Student: The target is bacterial V-ATPase subunit E: MGYIEILERIKQDTQEEIQRIQKETEEKIQLIETEIEQERKSRLKNIQEEAELIKKRTFEHKIALARSEMRKQLLSLKQQLLEELFSQAKQHLLNLPDEEYVSRFRKAVDKITDSGTLFVGALDFQRRGEIFKREFEKDFTVSKTDEIDYGVIIDKGRVRYNLSVDAIFSDRRENLTEKLVNLIFPKE

The starting minibinder is: PDFDIEDLRKFLRGIIEIIVALLFDDPEEALEALVEVVEKFRDSNGPSSSRDFVRFVKTLIRLLRRR

A model of the two together, with the target as the first chain:
Amino acid sequence: MGYIEILERIKQDTQEEIQRIQKETEEKIQLIETEIEQERKSRLKNIQEEAELIKKRTFEHKIALARSEMRKQLLSLKQQLLEELFSQAKQHLLNLPDEEYVSRFRKAVDKITDSGTLFVGALDFQRRGEIFKREFEKDFTVSKTDEIDYGVIIDKGRVRYNLSVDAIFSDRRENLTEKLVNLIFPKE
Amino acid sequence: PDFDIEDLRKFLRGIIEIIVALLFDDPEEALEALVEVVEKFRDSNGPSSSRDFVRFVKTLIRLLRRR
């Protein structure tokens, strides 16, 4: 093997080594690029998933708030309707024909007692006092009272029964409110 | 949906008369009449959605406040 042949072999071996290093470097760069791309895709996916979760939660909260506001509005309207209904029912009662009005109180008093002093409210005594006397004087002592405007109070000495219009409505209001709510407004 | 105003007035008058009856008379008979009036009205003309229900109640209140 001559001297020149040895130098050519060294040169060839050096060029082959350079090519091998270049190939290995290229392969390392591709691996790094692949890892960066996978990491970018993974981070983007996580950001998109988090954004969708926040969007879903925000939407659900807005729906819940709207439903809560609607329930508050319905409750307020139910209360207003019931107040108007009871107000109108009171006016309807007070505007009944005088005979029918007194007859309803006759029936109500008969459920409680058959004797005593019947105190008629000042405005009822003024308007309907003669009819109250006619219907009750056989069983009761009929007198006027300024304690109430409409309705009657039964006095039996140690016991008093308040059948004023306002007391009758107050005593029955809660029960009637519950029944009317269930009938007018559907349950959900 | 448009509510027939005259049907609403009849409905309200019926309810008011029944409330007065419930205060003084046999509550079981008056309650049955109330149920019949309300259910008959709801079957024919009742609201079908929450928004219709709000308008229904507002209309009833308006009619009650008028003489």

Tutor: Every structure and binding outcome here is computed rather than measured.

Student: Do the binder substitutions V35->I and I61->V reduce affinity for the target?

Tutor: No, predicted affinity seems steady. Either side chain at 35 rests against target L183. The shorter V61 keeps target Q80 and L81 but loses L77, apparently at little cost. The starting design remains the incumbent.

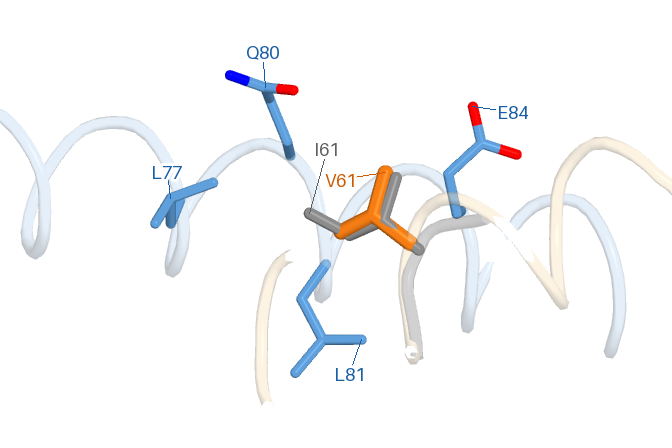
Binder I61->V beside target L77, Q80, L81 and E84, with the old side chain gray, the new one orange and target residues blue. These views use one predicted model apiece and draw its polar contacts as dashes; the text goes by what most predictions agree on, which may be fewer bonds.

Student: Do L23->V and L31->N make this a better binder?

Tutor: Yes, they are predicted to. In helix 1, V23 keeps target I168, F169 and R172 while giving up L176. In helix 2, N31 only grazes target K179, which leucine lay against. A compact side chain at 23 may fit better, or a polar one may suit the lysine's surroundings. This mutant becomes the incumbent.

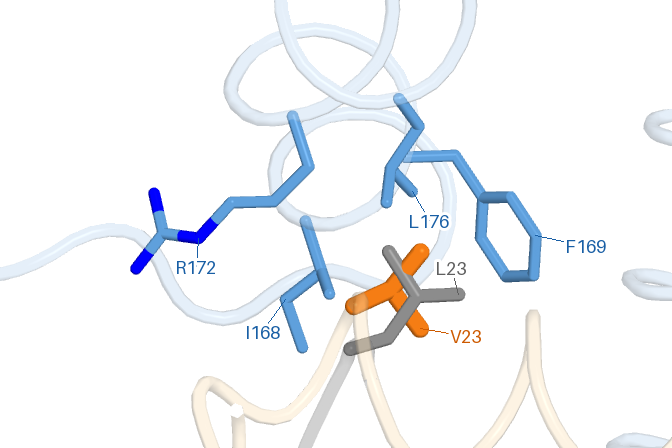
Binder L23->V among target I168, F169, R172 and L176.

Student: Hypothetically, would I16->H, S50->E and K58->F make binding worse or better?

Tutor: Far worse, in the prediction. H16 still meets target Q88, A89 and H92, F58 still meets target L77, and E50 brushes target M70 and L74. These similar contacts explain little, though placing histidine or glutamate against nonpolar surface may be costly.

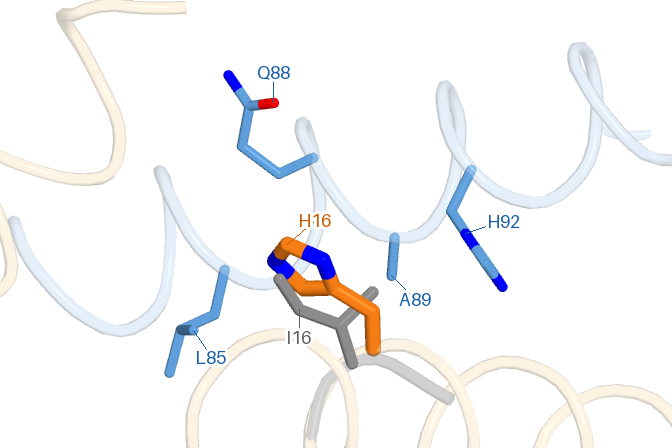
Binder I16->H near target L85, Q88, A89 and H92.

Student: I'm tempted to drop the mutant with I15->K, I19->E and F24->Y. Would I miss a better binder?

Tutor: No, drop it; predicted binding declines sharply. In the incumbent, these helix 1 residues cover a largely hydrophobic target surface including L85, F86, L93 and F105. The mutant cannot be placed reliably, so its contacts are unknown. Burying new charges is a plausible cause.

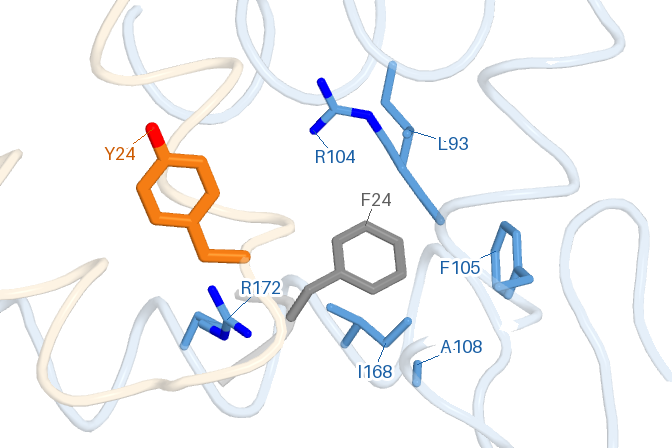
Binder F24->Y with target L93, R104, F105 and I168.

Student: Consider I19->N, V35->I and R65->Q. Do they raise, lower or preserve binding?

Tutor: They lower modelled binding. I19 nestles among target L85, F86, A89 and L180, whereas asparagine makes only glancing contacts. Q65 loses arginine's salt bridge to target E84 and hydrogen bond to Q80. I35 adds target K179 and was tolerated earlier, so suspicion falls on the other two.

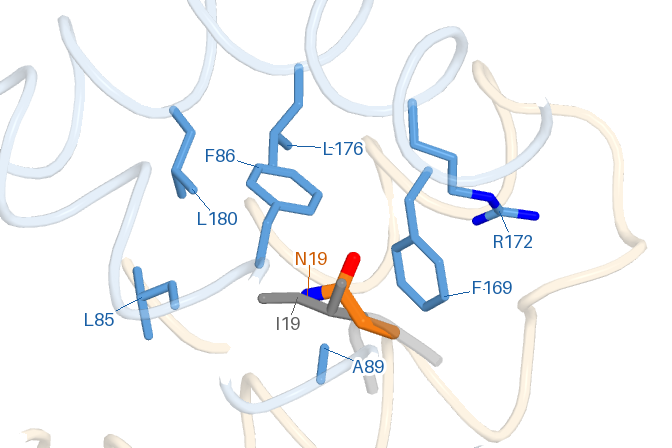
Binder I19->N amid target L85, F86, A89, R172 and L180.

Student: Can I15->Y and D25->W be regarded as beneficial for engaging the target?

Tutor: No, they are predicted to be very detrimental. Y15 keeps target L85, adds I184 and hydrogen-bonds to the backbone of L180, yet may be too bulky there. In the binder's loop, W25 loses the salt bridge to target R172. Extra contacts need not mean a better fit.

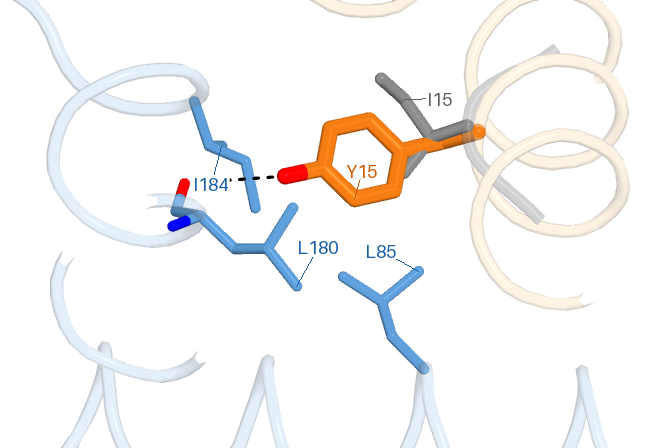
Binder I15->Y beside target L85, L180 and I184.

Student: Do F24->M, D25->E and R67->M reduce affinity?

Tutor: No, computed affinity seems to increase. Like phenylalanine, M24 contacts target L93, R104, F105 and I168. E25 keeps a backbone hydrogen bond with target K111 but loses the R172 salt bridge, and M67 newly skims target Q88. The contacts don't explain the gain, though flexible methionine might settle more easily. All three enter the incumbent.

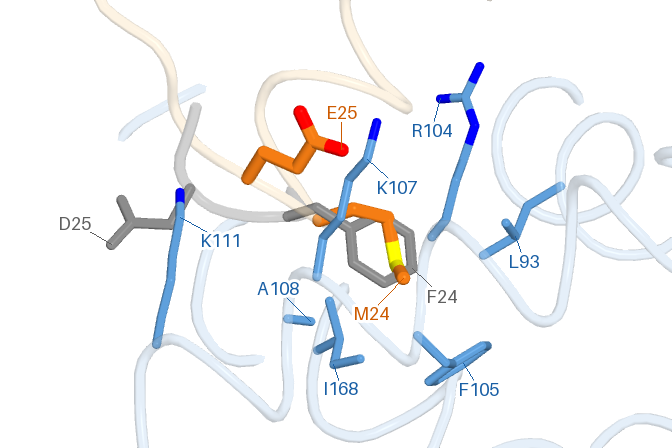
Binder F24->M and D25->E near target L93, R104, F105, K111 and I168.

Student: Do L12->Q, I16->V and F53->W make a better binder?

Tutor: No, a far worse one is predicted. Q12 loses a faint contact with target L85, V16 keeps isoleucine's partners, and W53 adds target I184 to F185 and P186. Valine may fill its space less well, or tryptophan may crowd its neighbours, but the effects cannot be separated.

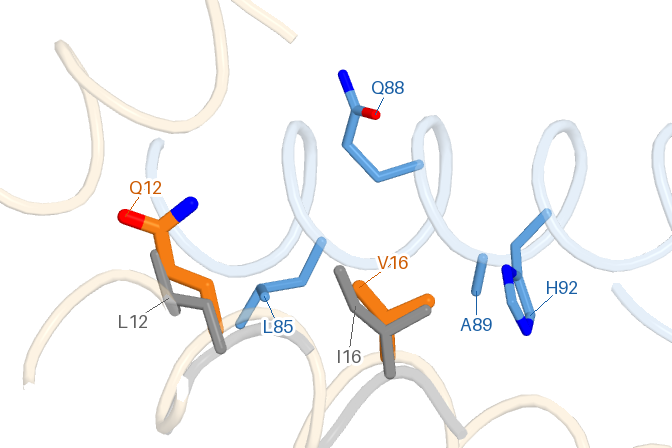
Binder I16->V and L12->Q with target L85, Q88, A89 and H92.

Student: Would V23->L and L64->Q, hypothetically, make binding worse or better?

Tutor: Much worse, as modelled. Restoring L23 adds target F86, R172 and L176. In helix 3, Q64 keeps target E84, L85 and Q88 and gains a hydrogen bond to E84's backbone. That may not repay burying a polar amide, and the result also fits a preference for valine at 23.

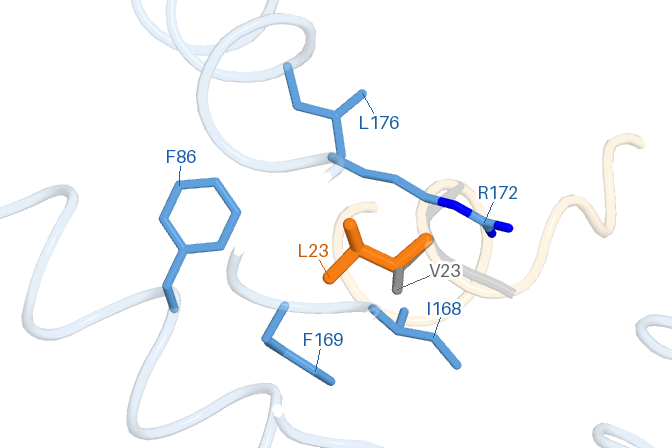
Binder V23->L among target F86, I168, F169, R172 and L176.

Student: Would dropping the mutant with V54->I and V57->T mean missing a better binder?

Tutor: No, it is expected to bind about the same. I54 reaches beyond target L77 to M70, Q73 and L74. T57, shaped like valine, retains target L77, L81 and F185. These helix 3 substitutions may be harmless or may offset each other. Neither is carried forward.

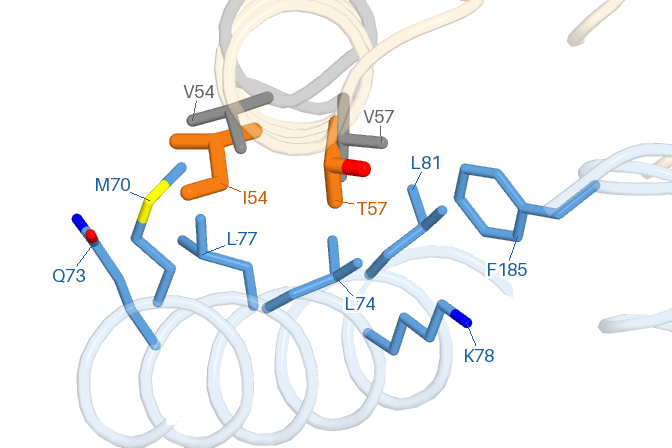
Binder V57->T and V54->I facing target M70, L74, L77, L81 and F185.

Student: Consider V35->D, R42->N and R65->K. Is binding raised, lowered or preserved?

Tutor: Lowered, the prediction says. Target L183 loses both V35's hydrophobic contact and R42's hydrogen bond to its backbone. K65 still touches target E84, but without the salt bridge or the bond to Q80. Keeping the positive charge apparently doesn't reproduce arginine's reach and geometry.

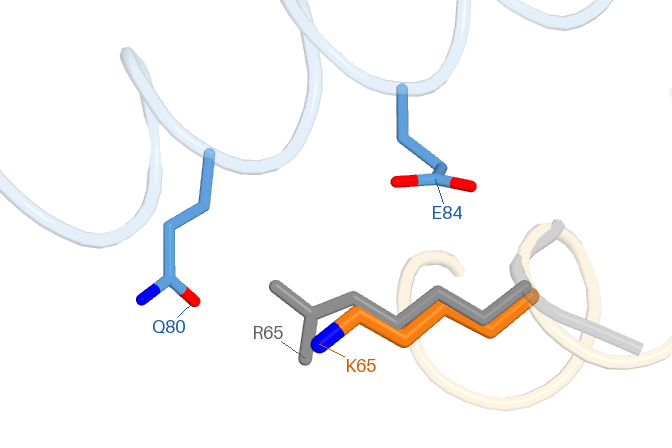
Binder R65->K beside target Q80 and E84.

Student: Can L22->V, E32->R and F56->W be considered beneficial?

Tutor: Yes, they benefit predicted binding. V22 keeps target L176, and position 32 stays off the interface. W56 reaches target I184, whereas phenylalanine had no stable contact, and binder I15 gains target L183 and I184. Fuller coverage of this hydrophobic patch may be responsible, though no substitution is isolated. This mutant is the new incumbent.

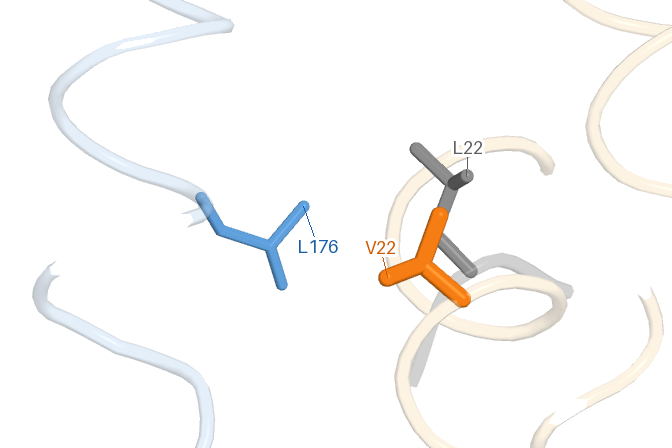
Binder L22->V next to target L176.

Student: Do E39->R, F41->L and S50->I reduce affinity?

Tutor: No, modelled affinity seems steady. Position 39 remains out of contact, L41 just reaches target L183, and I50 lies against target M70 and L74, where serine only grazed M70. Extra coverage there appears to add little, and the incumbent stands.

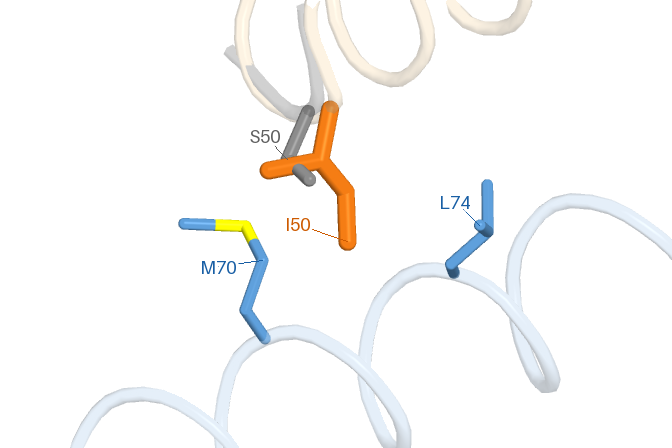
Binder S50->I beside target M70 and L74.

Student: Do L12->F, E17->S and F53->L improve the binder?

Tutor: No, it is predicted to be far worse. F12 meets target L85 more fully, but S17 loses a light touch on target H92. L53 keeps target L74 and F185 while losing K78, and binder W56 leaves target I184. Phenylalanine at 53 may help seat helix 3.

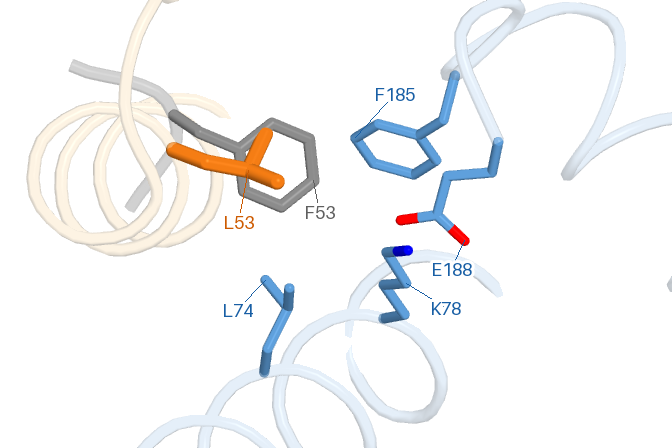
Binder F53->L near target L74, K78, F185 and E188.

Student: Hypothetically, would F11->L and R42->N worsen or improve binding?

Tutor: Neither, by prediction. L11 gives up target I184, while position 42 has no stable contact before or after. Both look tolerant in this incumbent, which stays unchanged.

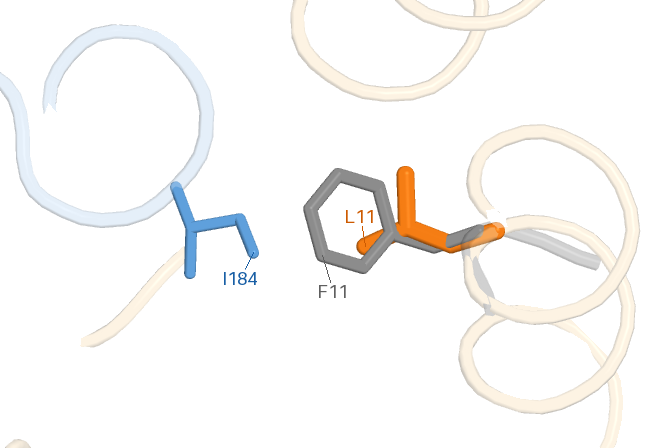
Binder F11->L with target I184.

Student: Which design comes out best?

Tutor: The one carrying L22->V, L23->V, F24->M, D25->E, L31->N, E32->R, F56->W and R67->M. It is predicted to bind far better than the start, with a confidently modelled interface.

Its sequence is: PDFDIEDLRKFLRGIIEIIVAVVMEDPEEANRALVEVVEKFRDSNGPSSSRDFVRWVKTLIRLLRRM

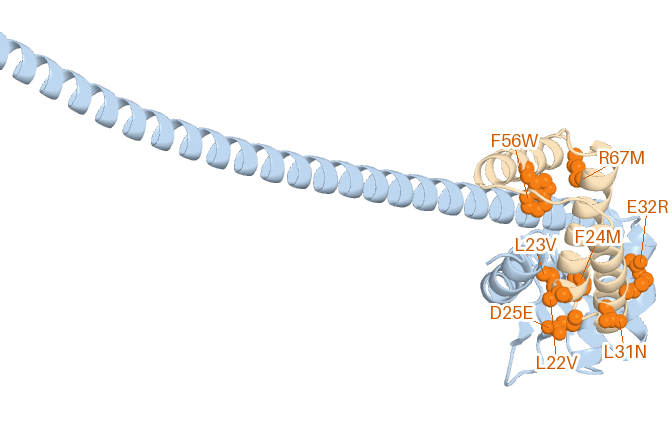
The final complex, with the target pale blue, the binder pale orange and side chains differing from the start as orange spheres.

Student: What does this target want from a binder?

Tutor: The predictions favor well-fitted hydrophobic faces on helices 1 and 3. In helix 1, that means isoleucines at 15, 16 and 19 around target L85, F86 and A89, valines at 20, 22 and 23, and M24 against target L93 and F105. In helix 3, it means F53 against target F185, W56 against I184, and aliphatic residues through L64 along target L77, L81 and L85. Binder E25, D26 and R65 add salt bridges to target R172, K107 and E84, respectively.

The predictions disfavor mutants with polar or charged residues at 15, 16, 19 or 64, tryptophan at 25, or replacements for F53 or R65. Because the substitutions came in groups, each single-position preference remains an inference.